# Substitutions in a minibinder against TsaE

The target was the tRNA threonylcarbamoyladenosine biosynthesis protein TsaE from Ferrimicrobium.

Target sequence: MKLSVETAGAMFELGHRLGSALQPGDLVLLTGELGAGKTTFTQGVADGLGIQRSVTSPTFVTVKPYLLAGGGELYHVDLYRVDDPDYLYEQGILEELERGAMVVVEWAERSRLLDEYERLLVRIQLEGERRRLEVEATPGWQERLRWLL

Starting binder sequence: MKAVEEMKEILRRKVEEARRNPKKAADIDADGYDIFDERLGKLTKSERREAQRMLFGSLKYFKNVVLNLLRRLAQ

In silico complex, binder last:
Amino acid sequence: MKLSVETAGAMFELGHRLGSALQPGDLVLLTGELGAGKTTFTQGVADGLGIQRSVTSPTFVTVKPYLLAGGGELYHVDLYRVDDPDYLYEQGILEELERGAMVVVEWAERSRLLDEYERLLVRIQLEGERRRLEVEATPGWQERLRWLL
Amino acid sequence: MKAVEEMKEILRRKVEEARRNPKKAADIDADGYDIFDERLGKLTKSERREAQRMLFGSLKYFKNVVLNLLRRLAQ
Repeated sequence: MKLSVETAGAMFELGHRLGSALQPGDLVLLTGELGAGKTTFTQGVADGLGIQRSVTSPTFVTVKPYLLAGGGELYHVDLYRVDDPDYLYEQGILEELERGAMVVVEWAERSRLLDEYERLLVRIQLEGERRRLEVEATPGWQERLRWLL
Repeated sequence: MKAVEEMKEILRRKVEEARRNPKKAADIDADGYDIFDERLGKLTKSERREAQRMLFGSLKYFKNVVLNLLRRLAQ
């Protein structure tokens, strides 16, 4: 699936729509150049889940949980500075995903460990002042994606 | 290491703050992670990896406190 996004506000709104539909155990992978809009999209996802605080990319802490009033958990992961694929295992993210946490990963191309999981992959490409999104879904996501977009 | 002990003291204070203000506990937890991101950014790569390993149990404890507070608010 391919989408054209004109503004940061539109990127946020797409994230919001996704966030409103996230379910326990959902994995969202984001790829794209620095400044492509990954963090803006993630801020929208968090807003769609009802997170009412500023969401910033966890550049040095790498893994940041957001704990929801209903008992759900969103993990925001930034792999920009991560060279070791075992890092996700050491931080317990794979275990939390399997326990039903929702996980959004920026710079997801830096790890192959996530390739074994059902996932939504959002590739964000710069096109001048616009962005082009290519969305790929594993089989478990494909039916849901039809209803989201 | 001194940076880790300082961060553990901050965590202790945040746990107490969350208990005094359960409706804000999720935000207090997230604020703690923002502080740690800044402090970890001042360390070398190897120091950061070591600090993260040393903090893991404390961060897990704090998360569990906040989750319990949120569960009680939902009852």

All structures and outcomes here were predicted by a model rather than measured, and real binding may differ.

## The target's strand at P65 and loop at F60

The first candidate carried D29N, in helix 2 of the binder, where the aspartate had only grazed the target's P65 and L67. Predicted affinity was much higher, and this became the running best. N29 formed a hydrogen bond to the backbone of P65 and rested against the target's L67. Unlike aspartate, asparagine can donate a hydrogen bond to a backbone carbonyl, which probably let it engage the strand while removing a poorly paired charge.

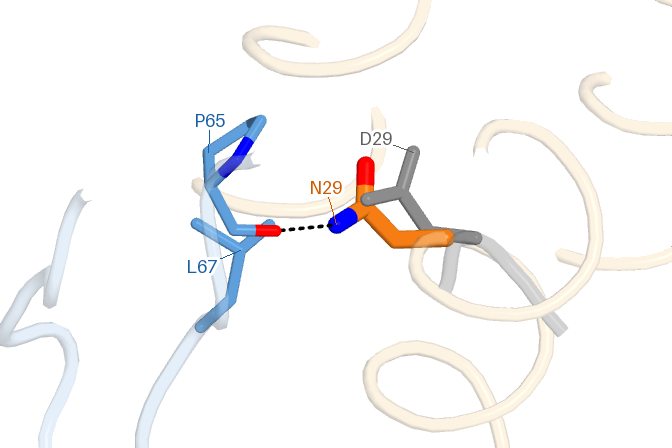
D29N beside the target's P65 and L67, with the old side chain in gray, the new one in orange and target residues in blue. Dashes in these pictures mark polar contacts in a single prediction; a bond that most other predictions lack is treated as absent in the text.

With N29 carried forward, the next substitution was D37V, farther along helix 2. The aspartate had hydrogen-bonded to the target's backbone at T59, F60 and V61, and lay against the latter two. This candidate scored far below the running best, and the model could not place it reliably on the target. Valine has no polar side-chain atoms, so it presumably left the binder without an important anchor on this loop.

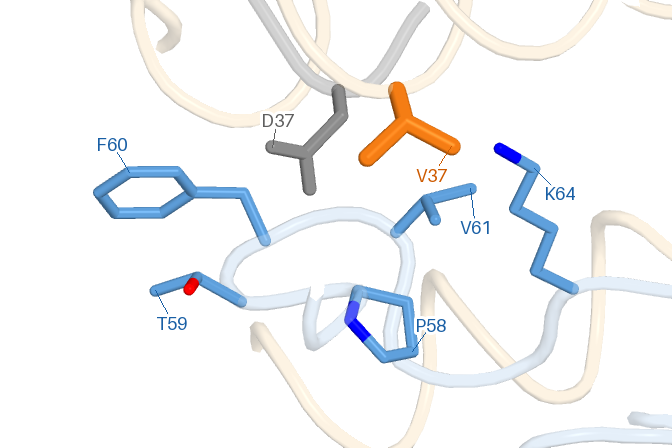
D37V laid onto the earlier design's pose, near the target's T59, F60 and V61.

In binder helix 3, Q52I replaced a glutamine that had made hydrogen bonds to the target's Y87 and to the backbone of F60 and V61. The candidate was predicted to bind worse. I52 made only glancing contact with those residues and the target's Q91. A branched hydrocarbon probably suited the site poorly because, despite the hydrophobic neighbors, the available partners were polar groups.

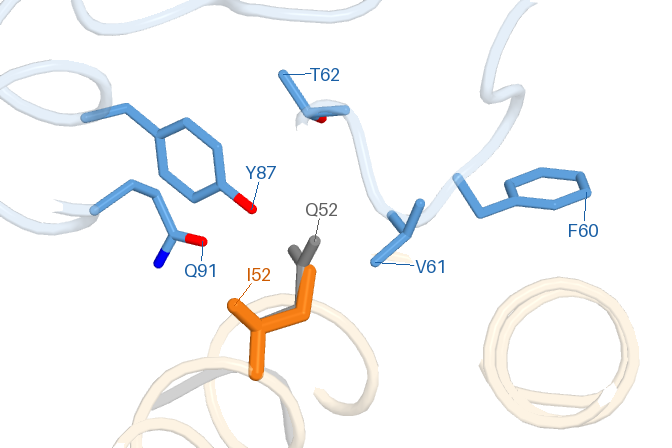
Q52I among the target's F60, V61, Y87 and Q91.

D37H put a histidine in place of the binder aspartate that held the backbone of target residues T59 to V61. Predicted affinity was lower than for the running best. H37 lay against the target's P58, F60 and V61, but the backbone hydrogen bonds were gone. Surface contact from a ring apparently could not replace a carboxylate accepting bonds from successive backbone NH groups.

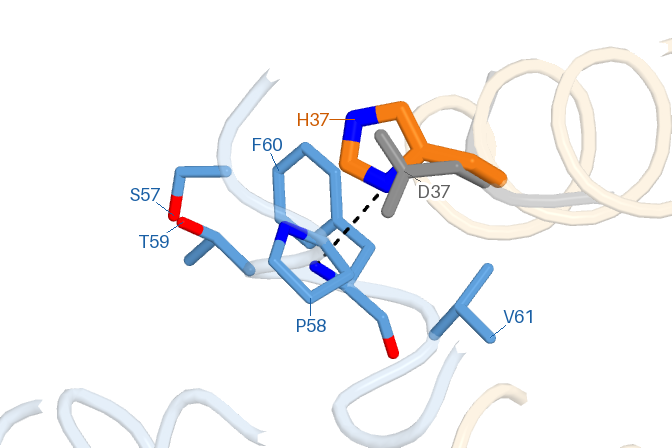
D37H against the target's P58, T59, F60 and V61.

## Helix 3 and the target's R81 to Q91

R49K altered a binder arginine that had leaned on the target's D84 and formed a salt bridge with it. The candidate scored about level with the running best and was not kept. K49 retained the positive charge but found no lasting partner on the target. The bridge therefore seemed to contribute little, as is common for ion pairs that compete with water.

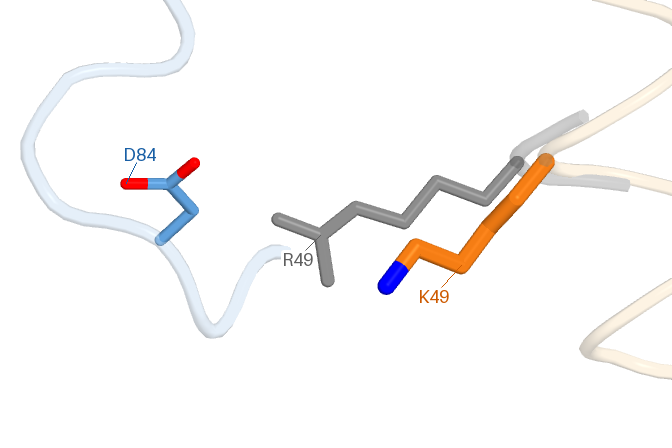
R49K near the target's D84.

F56Y added a hydroxyl to the binder ring that sat against the target's Q91. Predicted affinity hardly moved, and F56 stayed. Y56 met the same glutamine without gaining a hydrogen bond, suggesting that the ring supplied the contact and the hydroxyl was merely tolerated.

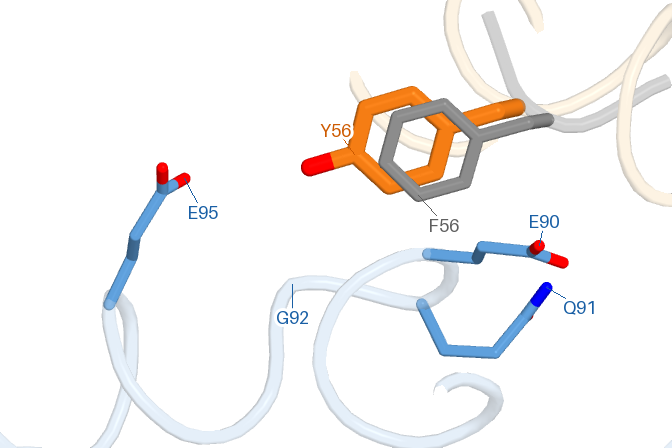
F56Y with the target's E90, Q91, G92 and E95.

R49N exchanged the binder arginine paired with the target's D84 for a short, neutral amide. This candidate was predicted to bind about as well as the running best, which remained in place. N49 had no consistent contact with the target. Together with the lysine result, this implied that neither length nor positive charge was required here.

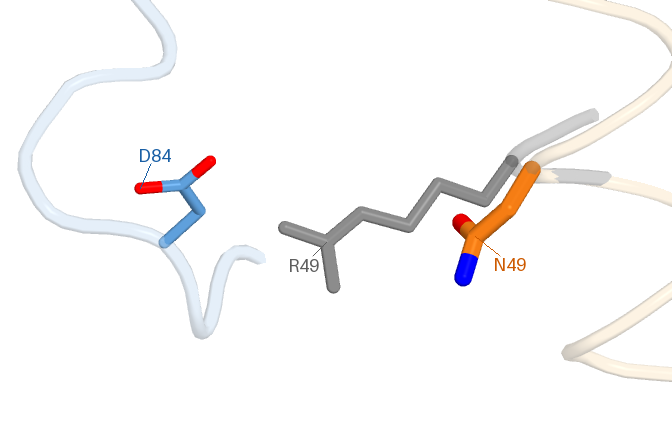
R49N beside the target's D84.

One residue earlier in the binder, R48K changed an arginine that touched the target's F60 and sat near the like-charged R81. There was no clear change in predicted affinity, so R48 was retained. K48 still touched F60 and was no longer close to R81, but the binder's Q52 lost its hydrogen bonds to the target's V61 and Y87. Reduced repulsion may have offset those losses, or both effects may have been small.

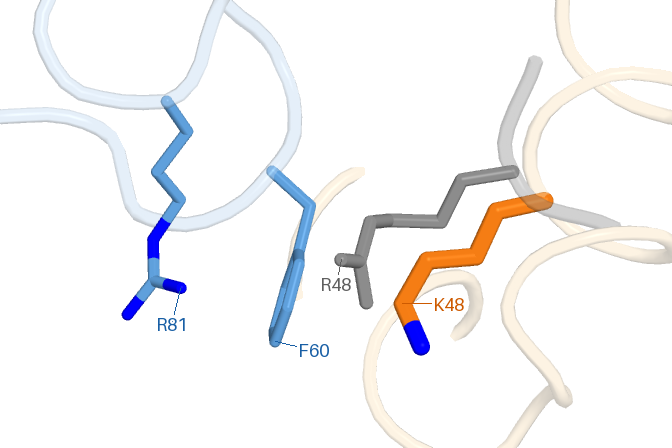
R48K with the target's F60 and R81.

## Around the target's Y66, L67 and E73

A30Y introduced a large aromatic side chain into binder helix 2, where alanine had nestled against the target's R53 and Y66. The candidate was predicted to bind much worse. Y30 kept both contacts and added a hydrogen bond to the backbone of the target's L67. Elsewhere, however, the binder's D27 lost a backbone hydrogen bond with R53, N29 lost contact with the target's L67, and Q52 lost its bond to the target's V61. The ring probably needed more room than the site offered and disturbed the surrounding fit.

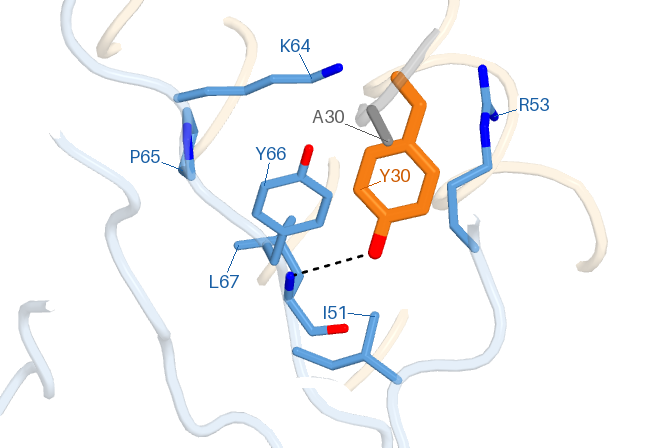
A30Y among the target's R53, K64, P65, Y66 and L67.

K63R changed a helix 3 lysine that touched the target's P65 and L67, formed salt bridges with E73 and E96, and hydrogen-bonded to Y75. It scored about the same as the running best and was set aside. R63 preserved all these interactions and also rested against Y75. Either long, positive side chain seemed able to serve this acidic patch.

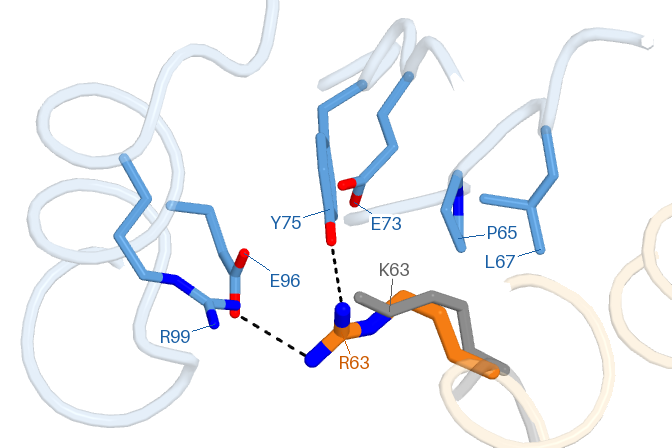
K63R with the target's P65, L67, E73, Y75 and E96.

V66A shortened a helix 3 valine that had been in contact with the target's L67. This candidate was predicted to bind better and became the running best, now carrying both D29N and V66A. A66 scarcely reached that leucine, while the binder's A26 came into contact with it. The smaller side chain may have let helix 2 settle against the strand, and alanine generally favors a helix more than valine does. The contacts alone did not establish the cause.

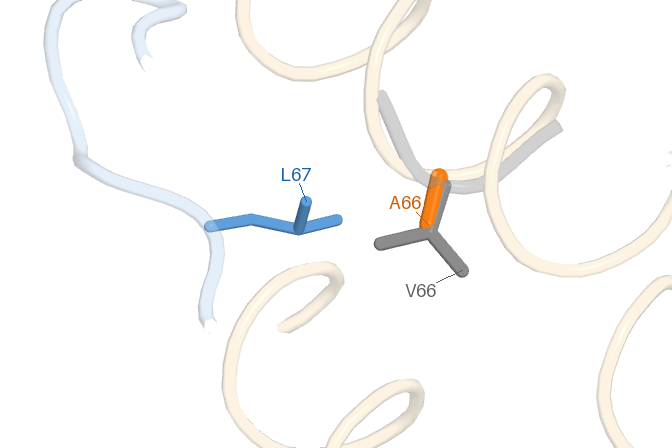
V66A next to the target's L67.

L67R replaced the binder's own L67, which had lain against the target's L67, G71 and E73. Predicted affinity was essentially unchanged, and the leucine stayed. R67 formed salt bridges with the target's E73 and E96 and a hydrogen bond to Y75, but also approached the target's positive R99. That repulsion, along with sharing partners already engaged by the binder's K63, may have canceled any benefit.

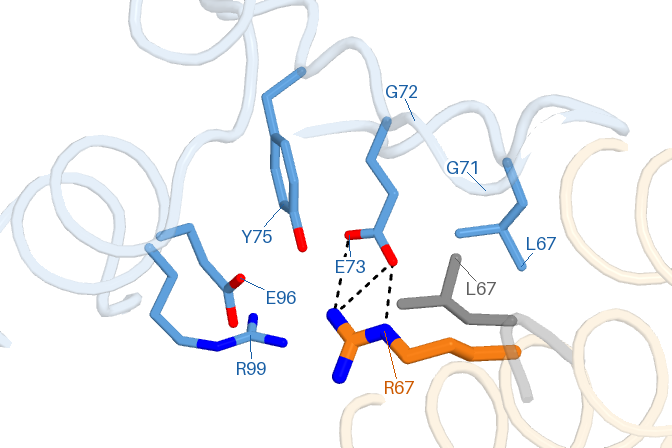
The binder's L67R near the target's L67, E73, Y75, E96 and R99.

## The F60 loop, D84 and R53 on the target

D37S placed a small hydroxyl side chain where the binder's aspartate had bonded to the backbone of the target's T59, F60 and V61. The candidate scored below the running best. S37 touched only V61 and made none of those hydrogen bonds. Polarity alone was apparently insufficient, since serine lacks both the reach and the charge of aspartate.

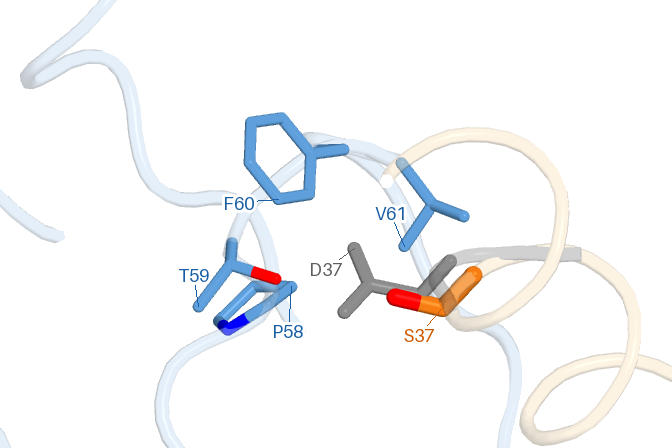
D37S beside the target's P58, T59, F60 and V61.

Q52K replaced the binder glutamine, which in this running best hydrogen-bonded to the target's Y87 and the backbone of V61. Predicted binding was comparable, and Q52 was kept. K52 bonded to the target's T62, Y87 and F60 backbone while lying along V61 and Y87, although the binder's R49 lost its salt bridges. Unlike isoleucine, lysine has a flexible chain with a polar tip, which probably let it stand in for glutamine.

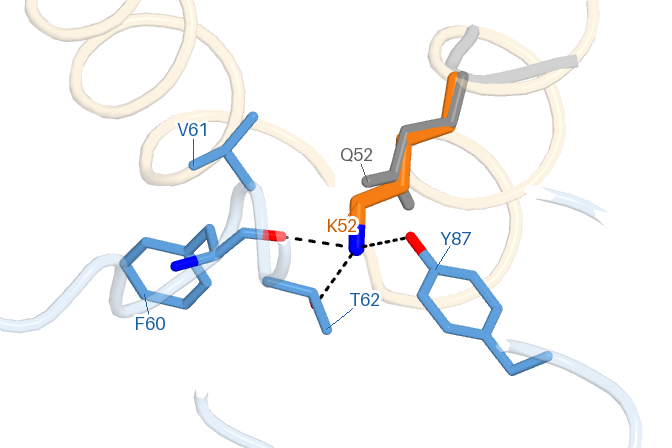
Q52K among the target's F60, V61, T62 and Y87.

R49K was then tried with A66 present, in a binder whose arginine formed salt bridges with both D84 and E90 of the target. The candidate scored on a par with the running best and was not carried forward. K49 held neither acid steadily, further suggesting that these bridges were dispensable.

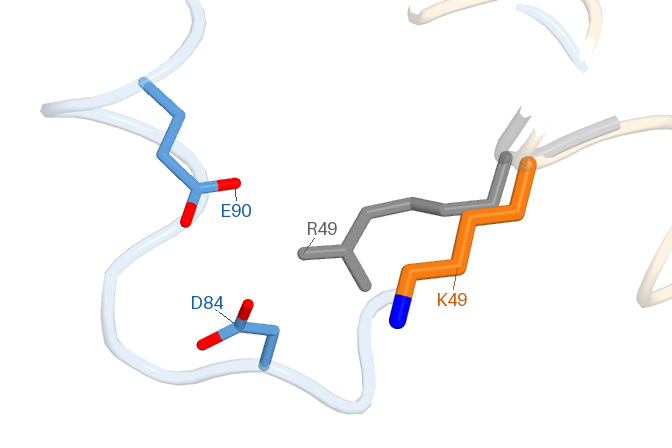
R49K near the target's D84 and E90.

D37A reduced the binder aspartate to a methyl side chain at its contact with the target's T59 to V61 backbone. Predicted affinity was far lower, and no dependable arrangement of the complex emerged. As with valine, the likely cause was loss of the hydrogen-bonded anchor. Both nonpolar replacements had cost more than the polar histidine and serine, and none had matched aspartate.

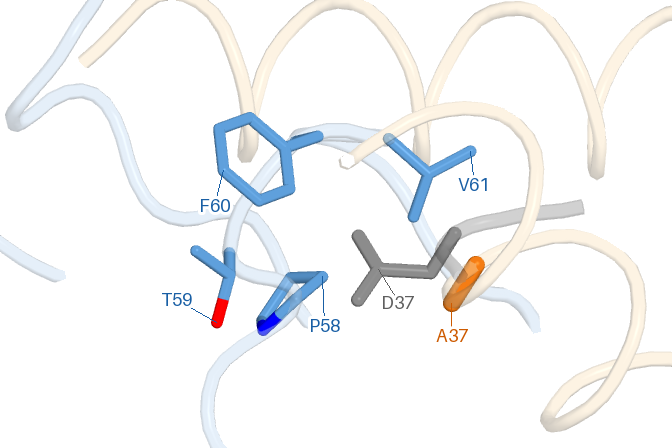
D37A laid onto the earlier design's pose, with the target's P58, T59, F60 and V61.

A30Y was also made in the A66 background, where the binder's A30 touched the target's R53. It was predicted to bind worse than the running best. This time Y30 contacted the target's R53, K64 and Y66 and hydrogen-bonded to the backbone of S54, while the binder's Q52 again lost its bond to the target's V61. In both backgrounds, the added bulk seemed to gain local contacts at the expense of fit elsewhere.

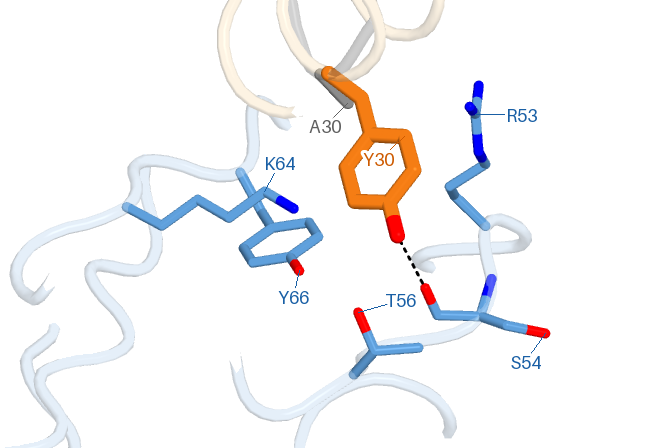
A30Y with the target's R53, S54, K64 and Y66.

Q52F put an aromatic ring in place of the binder glutamine linking the target's V61 backbone and Y87. The candidate scored far below the running best. F52 made neither hydrogen bond and instead rested on the target's Q91. The ring was probably too bulky for the glutamine's place and, like isoleucine, had nothing to offer its polar partners.

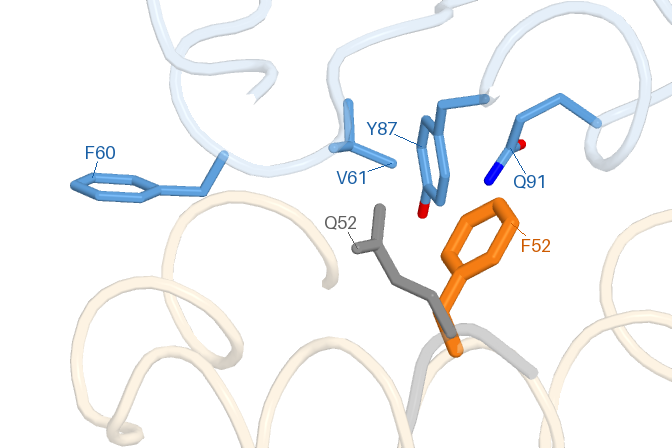
Q52F near the target's F60, V61, Y87 and Q91.

## The interface as a whole

The best design overall combined D29N and V66A, and its predicted affinity was far higher than that of the start. The model was confident in its interface.

Final binder sequence: MKAVEEMKEILRRKVEEARRNPKKAADINADGYDIFDERLGKLTKSERREAQRMLFGSLKYFKNVALNLLRRLAQ

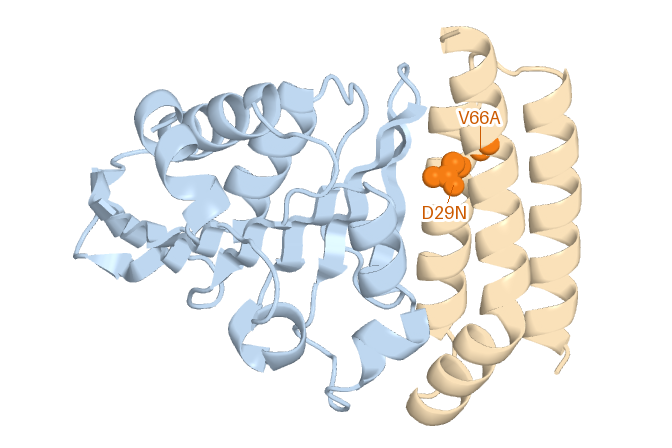
The whole final complex, with the target in pale blue, the binder in pale orange and the side chains that differ from the start as orange spheres.

The predictions favored a binder that hydrogen-bonded to the target's backbone. Aspartate was preferred at binder position 37, facing the T59 to V61 loop, and asparagine did much better than aspartate at 29, facing P65. Position 52 suited a flexible side chain with a polar end, either glutamine or lysine, that reached both the loop and the target's Y87.

Small side chains were favored at binder positions 30 and 66, where alanine outperformed tyrosine and valine respectively. Lysine and arginine served equally at 63, opposite the target's E73 and E96. Binder positions 48, 49, 56 and 67 tolerated the substitutions tried without clear benefit. The binder's D27, D31 and D34 formed salt bridges with the target's R53, but were never varied, so their importance remained untested.

The changes to avoid, according to these predictions, were replacing the binder's D37, putting a hydrophobic residue at 52, and crowding position 30 with a large ring, even one that made new contacts of its own.